Side-chain replacements in a minibinder against an Sm domain-containing protein

The target is an Sm domain-containing protein from a Candidatus Verstraetearchaeota archaeon.

Target sequence: MPRRKLEESAAAKLKRYINKQVEVHLIDGKTIQGILSQVDEEFLNIFLEEAKDGQGRYLPAVFVSGGSISYVSVLPSTEDITRQENLEEKVLELLRGNSDLTISEIAKLLNETPSKIRSVISKLRRSGLIDSRSFKVR

Starting binder: MIEIRARSKEEALAAVRRLIARAERLLERGGGRSEEYRRRVVRLLEALYWFQDFLERVDIDEIYIYIPEVPQ

A model of the two together, with the target as the first chain:
Amino acid sequence: MPRRKLEESAAAKLKRYINKQVEVHLIDGKTIQGILSQVDEEFLNIFLEEAKDGQGRYLPAVFVSGGSISYVSVLPSTEDITRQENLEEKVLELLRGNSDLTISEIAKLLNETPSKIRSVISKLRRSGLIDSRSFKVR
Amino acid sequence: MIEIRARSKEEALAAVRRLIARAERLLERGGGRSEEYRRRVVRLLEALYWFQDFLERVDIDEIYIYIPEVPQ
Repeated sequence: MPRRKLEESAAAKLKRYINKQVEVHLIDGKTIQGILSQVDEEFLNIFLEEAKDGQGRYLPAVFVSGGSISYVSVLPSTEDITRQENLEEKVLELLRGNSDLTISEIAKLLNETPSKIRSVISKLRRSGLIDSRSFKVR
Repeated sequence: MIEIRARSKEEALAAVRRLIARAERLLERGGGRSEEYRRRVVRLLEALYWFQDFLERVDIDEIYIYIPEVPQ
């Protein structure tokens, strides 16, 4: 029985992360980390550059057939980490000035989604930087 | 799973062409193999064709190739 194709294939979703660091988990349990350079949309074959295996061996170029892949994880870039840290500082500064701000208000002020702000708040609470039951800065 | 280390583009192309020829022979023989087995060989063959075309267009030195095992 034919089914309607999903709007995006797994390969199409992965192509969004070209030039990002990924970790490929092979069907035998090995892992390879590298920069995602190419994705074959039809069969999920991938090409990595400047990769390393689980033992730290440098692999300058890697082809992985789709049949060898168990799953792929996208790793945060240095830019993503810096952006996340900067966002955490901005949220903390806003709450120091007004701990009565709502997540929606913070999201508007910082031009971010409410979901992202909620995630940041959770991290700040786990880090002990704001109270566990309010937004009061410690 | 099979890891192949090629130290040059020429070595990589030679390896891919050998694998393509082997996969094509497996499909031609057929004999007693399940449909699941045949689908895996076809999928591998398509990956190898894509990779061969890619290799012919790019300038690389050393490359590592990861493909699933297929019984001979």

Every structure and binding change here comes from a model's prediction for each variant, and none is measured.

1. We begin by changing the binder's phenylalanine 54 to tyrosine and isoleucine 65 to threonine. Phe54, on the second helix, rests against target Gln38 and Phe47, while Ile65, on the second strand, grazes target Phe63. The result is a large predicted loss, so the starting design remains the parent sequence, our best so far. Tyr54 keeps the same partners and Thr65 sits against Phe63. Threonine may be too polar here, but either replacement could be responsible.

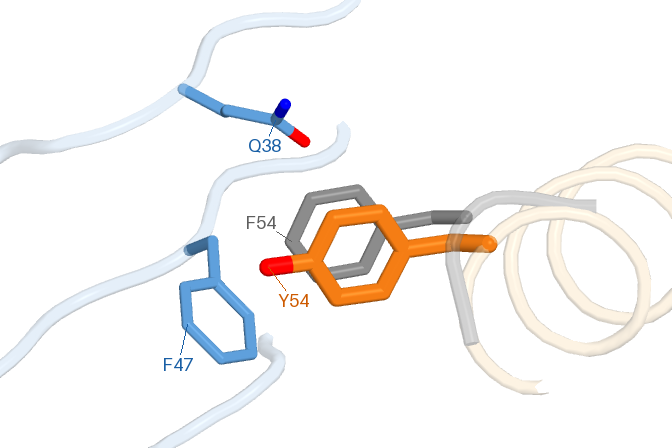
Phenylalanine 54 to tyrosine beside target Gln38 and Phe47, with the old side chain gray, the new one orange and target residues blue. Dashes in these pictures mark polar contacts in a single prediction; some don't hold up in repeat predictions, and the text doesn't count them.

2. Next come tryptophan 50 to tyrosine and phenylalanine 51 to leucine, both on the second helix. Trp50 covers target Asp40, Asn45 and Phe63, and Phe51 also meets Phe63. This candidate outperforms the parent sequence in silico and takes its place. Both new residues keep those partners, and binder Ile65 settles against target Phe63. Smaller side chains may let the helix fit more comfortably.

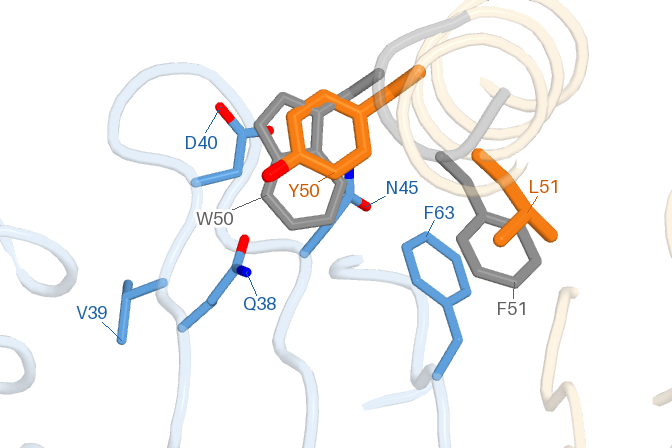
Tryptophan 50 to tyrosine and phenylalanine 51 to leucine, with target Asp40, Asn45 and Phe63.

3. Phenylalanine 54 to tyrosine returns, now with isoleucine 60 to valine. Phe54 lies against target Gln38 and Phe47, and the loop residue Ile60 brushes Phe47. We get a predicted gain, and both replacements carry forward. Tyr54 retains its partners, while Val60 skims target Ala61. Binder Tyr50 now hydrogen-bonds to target Gln38 and joins Leu51 against target Phe47, suggesting a snugger helix. In hindsight, Thr65 is the likelier problem in the first candidate.

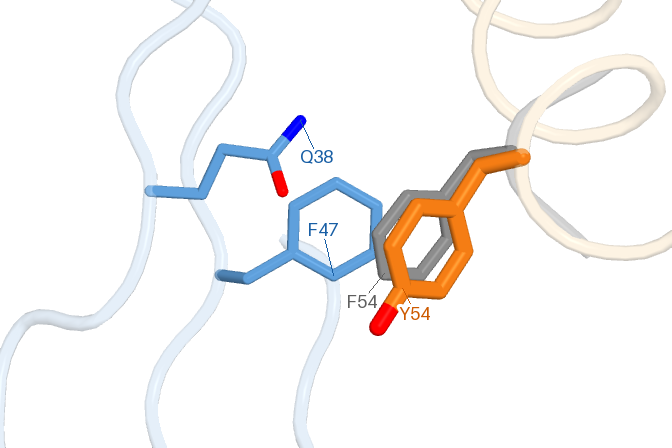
Phenylalanine 54 to tyrosine, with target Gln38 and Phe47.

4. Now we take valine 16 to alanine and glutamate 46 to methionine. Val16, on the first helix, makes no lasting contact with the target, while Glu46, on the second, lies against target Phe43. The pair outperforms in silico and gives us a new parent sequence. Ala16 stays away, Met46 meets Phe43, and binder Ile63 regains target Phe47. Methionine plausibly suits an aromatic ring better than a carboxylate does, though Ala16 could contribute indirectly.

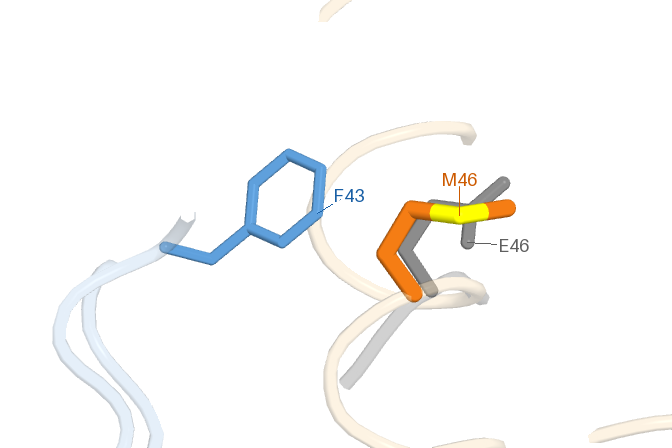
Glutamate 46 to methionine, with target Phe43.

5. This candidate changes glutamate 62 to valine and tyrosine 64 to lysine. Glu62, in a loop, touches target Pro60. Tyr64, on the second strand, contacts target Leu59 and Pro60 and pairs its backbone with Ala61 and Phe63. A predicted loss follows, and the parent sequence stands. Val62 keeps its contact and the pairing survives, but Lys64 sits near target Arg57, which loses its salt bridge to binder Glu3. Charge repulsion may contribute.

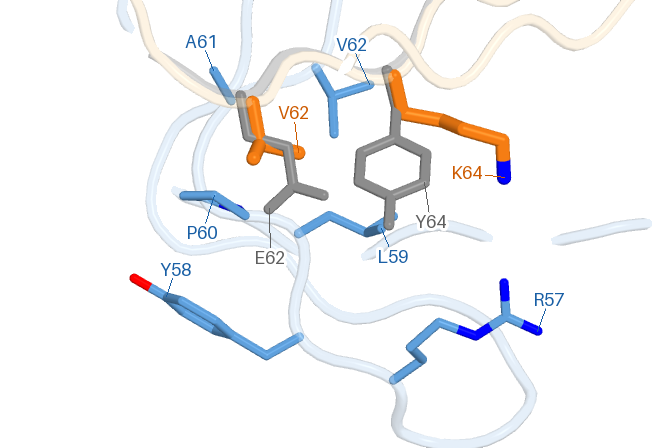
Tyrosine 64 to lysine and glutamate 62 to valine, with target Arg57, Leu59, Pro60 and Ala61.

6. Consider methionine 46 to glycine with tyrosine 66 to isoleucine. Met46 leans on target Phe43. Tyr66, on the second strand, nestles among target Leu26, Ile32, Val62 and Val64, with backbone hydrogen bonds to Phe63, Ser65 and Ser68. The candidate underperforms heavily in silico and is dropped. Gly46 hardly reaches Phe43, and Ile66 loses Ile32 and the Ser68 bond. Both give up hydrophobic surface, and glycine may also weaken the helix.

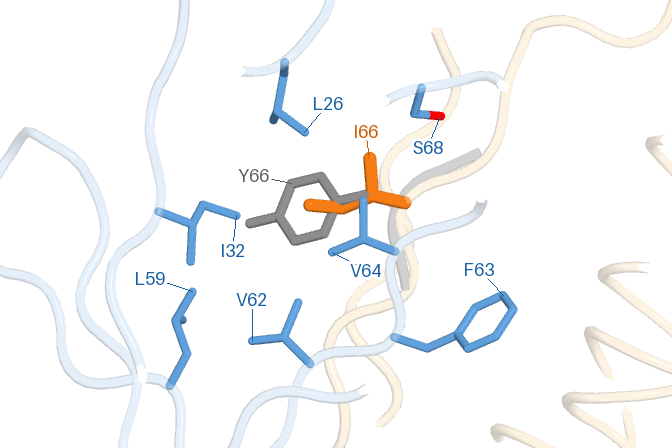
Tyrosine 66 to isoleucine, with target Leu26, Ile32, Val62, Val64 and Ser68.

7. Here the replacements are glutamate 28 to alanine and isoleucine 67 to threonine. Glu28, on the first helix, is away from the interface, and Ile67, on the second strand, grazes target Phe63, Ser65 and Ser68. The prediction is essentially unchanged, so we keep the parent sequence. Ala28 stays clear, and Thr67 brushes just the serines. Neither side chain seems to carry much of the interface.

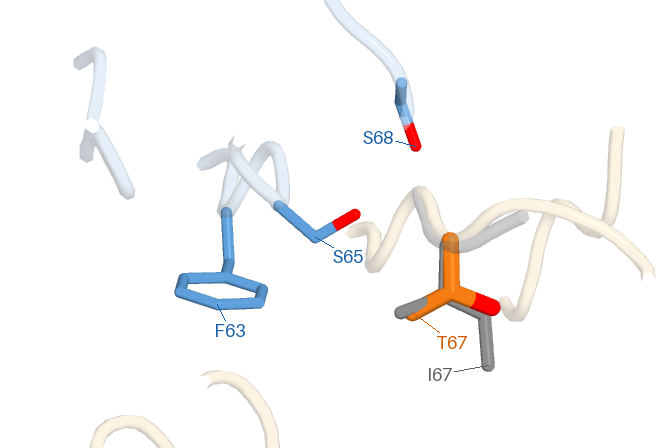
Isoleucine 67 to threonine, with target Phe63, Ser65 and Ser68.

8. We turn to glutamate 3 to aspartate and leucine 51 to valine. Glu3, on the first strand, forms a salt bridge with target Arg57, and Leu51 contacts target Phe47 and Phe63. The predicted loss is large, and we keep neither. Asp3 pairs with target Lys30 instead, Val51 loses Phe47, and binder Ile63 leaves target Phe47 and Val62. Both side chains may simply be too short.

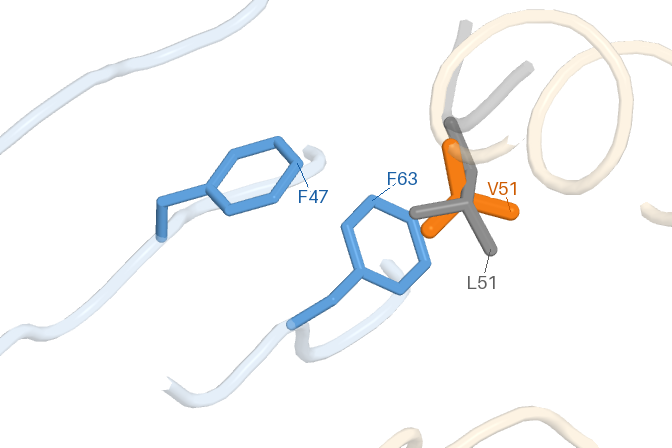
Leucine 51 to valine, with target Phe47 and Phe63.

9. Methionine 1 to glutamate comes with tyrosine 54 to leucine. Met1 touches target Leu26, Asp28 and Ser68, while Tyr54 meets target Gln38 and Phe47. In silico this is about a tie, and the parent sequence stays. Glu1 loses Ser68 and brings a like charge near Asp28, while Leu54 adds target Phe63. Binder Tyr50 gives up its hydrogen bond to target Gln38, but binder Arg57 supplies another. These shifts may cancel out.

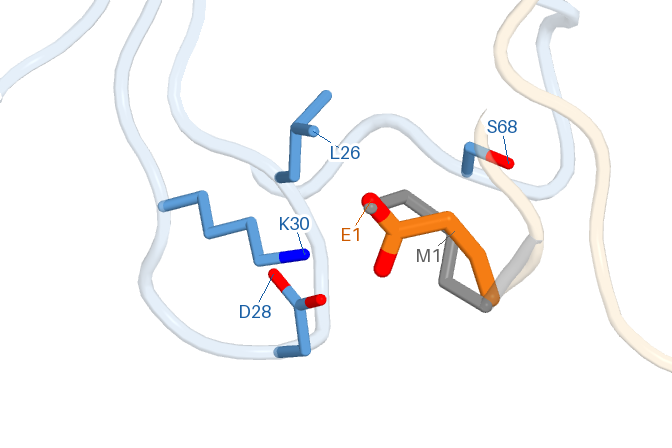
Methionine 1 to glutamate, with target Leu26, Asp28, Lys30 and Ser68.

10. Now we try glutamate 3 to phenylalanine and leucine 51 to phenylalanine. Glu3 pairs with target Arg57, and Leu51 lies against target Phe47 and Phe63. This candidate falls far short of the parent sequence in silico and is set aside. Phe51 keeps both partners, but Phe3 only skims Arg57. The missing salt bridge is a plausible cause, though extra bulk at 51 may matter too.

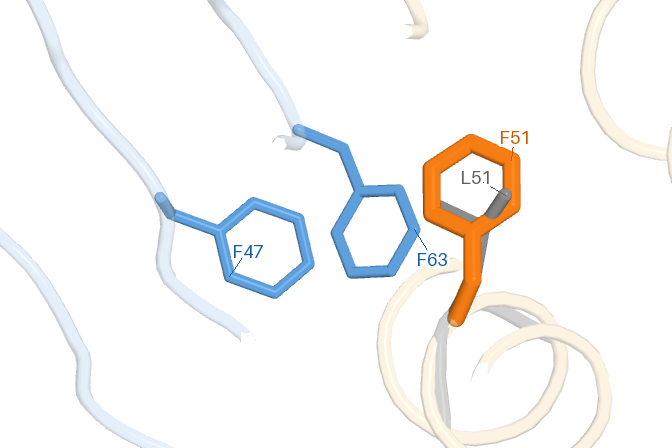
Leucine 51 to phenylalanine, with target Phe47 and Phe63.

11. The next pair is glutamate 3 to tyrosine and methionine 46 to proline, residues that meet target Arg57 and Phe43, respectively. A large predicted loss leaves the parent sequence in place. Tyr3 makes only glancing contact with Arg57, while Pro46 still touches Phe43. The salt bridge is gone, and proline, which lacks a backbone amide hydrogen, probably disturbs the helix.

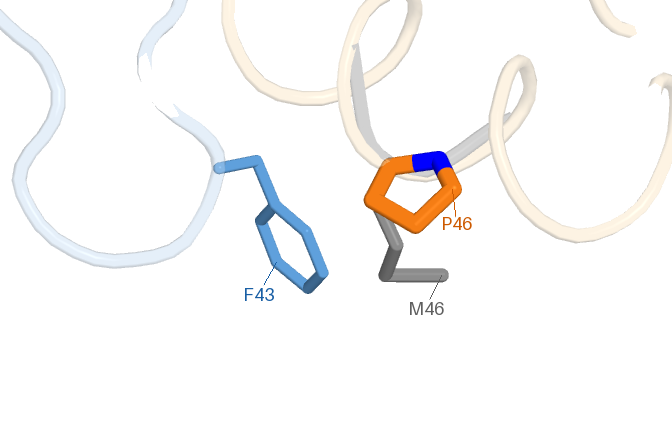
Methionine 46 to proline, with target Phe43.

12. We change alanine 47 to serine and isoleucine 67 to glutamine. Ala47, on the second helix, lightly touches target Asn45, Phe63 and Ser65, and Ile67 grazes target Phe63, Ser65 and Ser68. The candidate underperforms in silico and goes no further. Yet Ser47 hydrogen-bonds to Asn45, and Gln67 makes a backbone hydrogen bond with Ser68. Perhaps these bonds do not repay the cost of taking polar groups out of water.

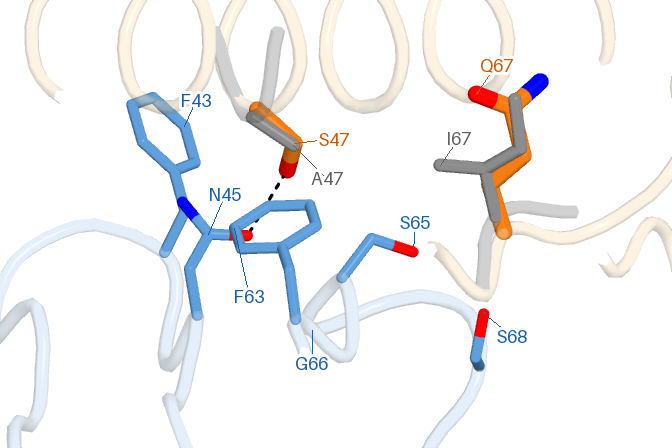
Alanine 47 to serine and isoleucine 67 to glutamine, with target Asn45, Phe63, Ser65 and Ser68.

13. Take tyrosine 50 to histidine with glutamate 62 to arginine. Tyr50 hydrogen-bonds to target Gln38 and covers Asp40, Asn45, Phe47 and Phe63, while Glu62 touches target Pro60. We see a steep predicted loss and discard both. Arg62 keeps Pro60, but His50 retains only Asp40 and Phe47, and binder Leu51 and Ile63 slip off target Phe47. Histidine probably covers too little of this patch, although the charge reversal could also cost.

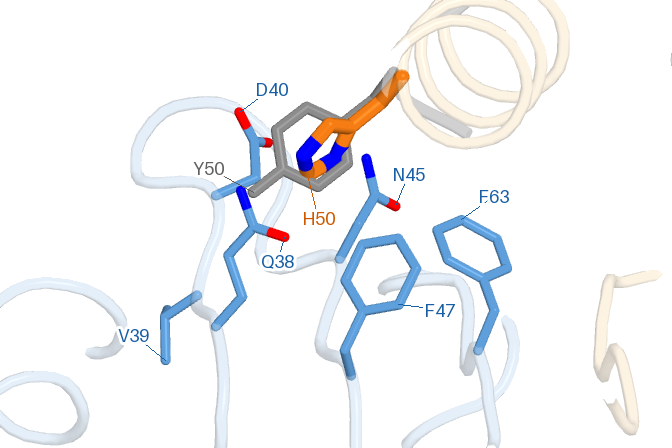
Tyrosine 50 to histidine, with target Gln38, Asp40, Asn45, Phe47 and Phe63.

14. Leucine 51 to valine now accompanies proline 68 to histidine. Leu51 contacts target Phe47 and Phe63, and Pro68, just past the second strand, rests on target Gly67. The parent sequence holds, as this candidate shows a predicted loss. Both positions keep their partners, and His68 adds hydrogen bonds with target Ser65 and Ser68. However, binder Ile63 leaves target Phe47 and Val62, as it did with Val51 before, hinting at looser packing.

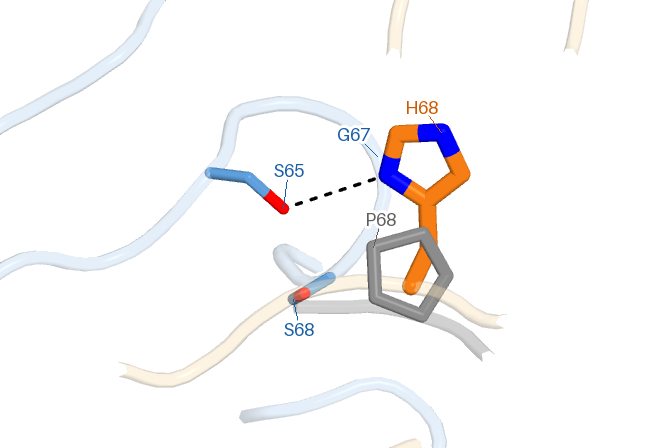
Proline 68 to histidine, with target Ser65, Gly67 and Ser68.

15. Next we make glutamate 62 to isoleucine and tyrosine 64 to leucine. Both original residues touch target Pro60, and Tyr64 also lies along Leu59. This pair underperforms by a wide margin in silico and is not kept. Ile62 stays on Pro60, while Leu64 trades Pro60 for target Val62 and preserves the backbone pairing. Binder Glu3 again loses target Arg57, so the tyrosine ring may help organize this corner.

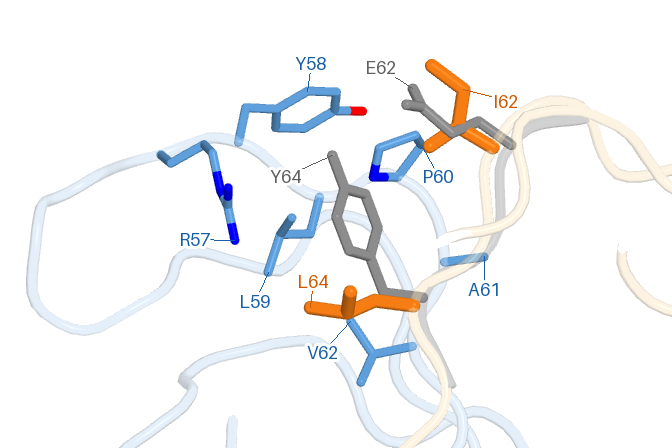
Tyrosine 64 to leucine and glutamate 62 to isoleucine, with target Arg57, Leu59, Pro60 and Val62.

16. This time it is alanine 47 to isoleucine and glutamate 62 to lysine. Ala47 sits lightly by target Asn45, Phe63 and Ser65, and Glu62 by target Pro60. The model predicts a large loss, so the parent sequence remains. Ile47 presses against Ser65 and Lys62 keeps Pro60, but binder Leu51 and Ile63 lose target Phe47. Isoleucine may wedge the helix away, though the added positive charge is another suspect.

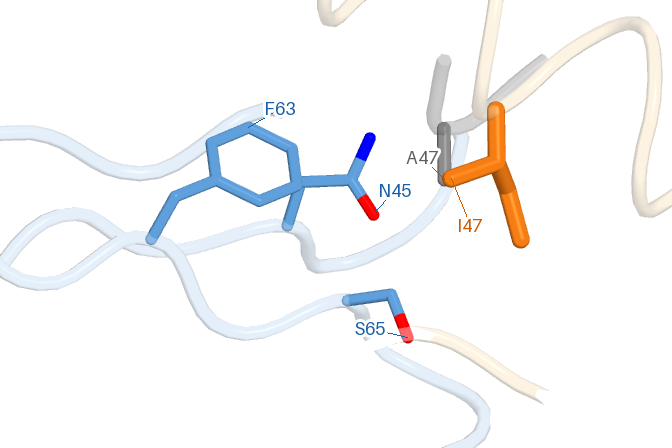
Alanine 47 to isoleucine, with target Asn45, Phe63 and Ser65.

17. We pair glutamate 62 to aspartate with tyrosine 64 to arginine. Glu62 contacts target Pro60, and Tyr64 contacts target Leu59 and Pro60. The outcome is a predicted loss, and neither carries forward. Asp62 keeps Pro60. Arg64 finds a salt bridge with target Asp53 but also approaches target Arg57, and binder Glu3 switches from Arg57 to target Lys30. The new charge pairs apparently cannot make up for the lost ring and the repulsion.

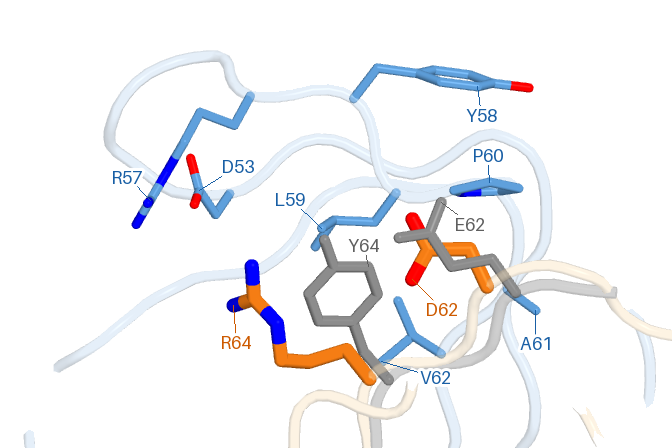
Tyrosine 64 to arginine and glutamate 62 to aspartate, with target Asp53, Arg57, Leu59 and Pro60.

18. Now come valine 60 to methionine and isoleucine 65 to tryptophan. Val60 brushes target Ala61, and Ile65 brushes target Phe63. In silico the candidate underperforms badly, and we drop it. Met60 has no persistent target contact, and Trp65 still only grazes Phe63. The contacts do not explain the loss, though tryptophan may crowd the binder's own core.

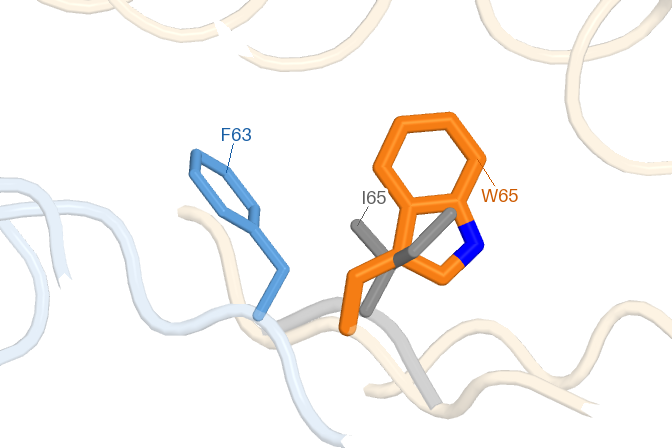
Isoleucine 65 to tryptophan, with target Phe63.

19. Here we change arginine 43 to leucine and glutamate 62 to glycine. Arg43, on the second helix, hydrogen-bonds to the backbone of target Gly66, and Glu62 touches target Pro60. Predicted binding holds about level, and the parent sequence is retained. Leu43 exchanges the hydrogen bond for contact with target Phe43, while Gly62 just skims target Ala61. Either Glu62 is dispensable, or the new hydrophobic contact offsets its removal.

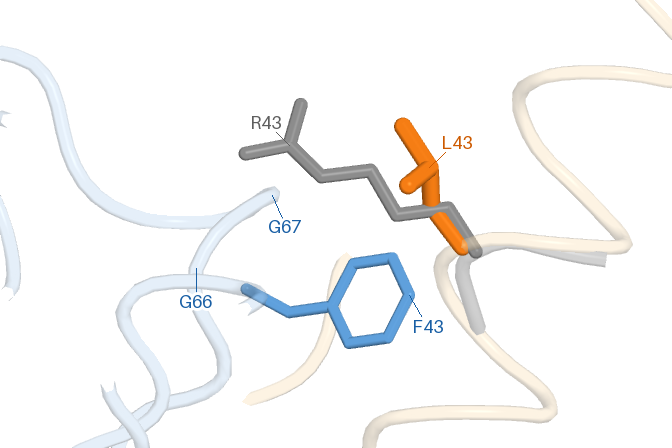
Arginine 43 to leucine, with target Phe43, Gly66 and Gly67.

The best design overall is the fourth candidate, with a confidently modelled interface and a large predicted gain over the start. It carries valine 16 to alanine, glutamate 46 to methionine, tryptophan 50 to tyrosine, phenylalanine 51 to leucine, phenylalanine 54 to tyrosine and isoleucine 60 to valine.

Final binder: MIEIRARSKEEALAAARRLIARAERLLERGGGRSEEYRRRVVRLLMALYYLQDYLERVDVDEIYIYIPEVPQ

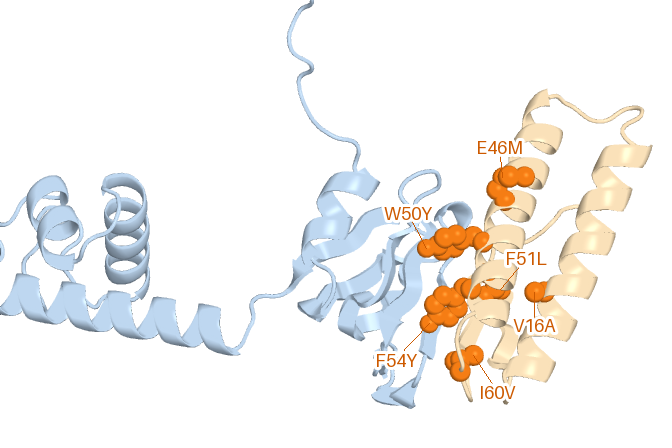
The final complex, with the target pale blue, the binder pale orange and side chains that differ from the start as orange spheres.

So what does this target want? Our replacements come in pairs, so lessons about single positions are inferences. The predictions favor a binder strand whose backbone pairs with target Ala61, Phe63 and Ser65. Along it, they favor hydrophobic Ile63 against target Phe47 and Val62, aromatic Tyr64 over target Leu59 and Pro60, and a long ring at 66 that reaches target Leu26 and Ile32. Nearby, they favor glutamate at 3, long enough to pair with target Arg57.

On the helix, the predictions favor methionine at 46 against target Phe43, a small alanine at 47, tyrosine at 50 spanning target Gln38 to Phe63, and leucine at 51 against target Phe47 and Phe63. Position 54 appears to accept tyrosine or leucine.

They disfavor positive charge at 62 or 64, glycine or proline at 46, valine at 51, and threonine or tryptophan at 65. Above all, they argue against giving up well-fitted hydrophobic packing for extra hydrogen bonds or salt bridges.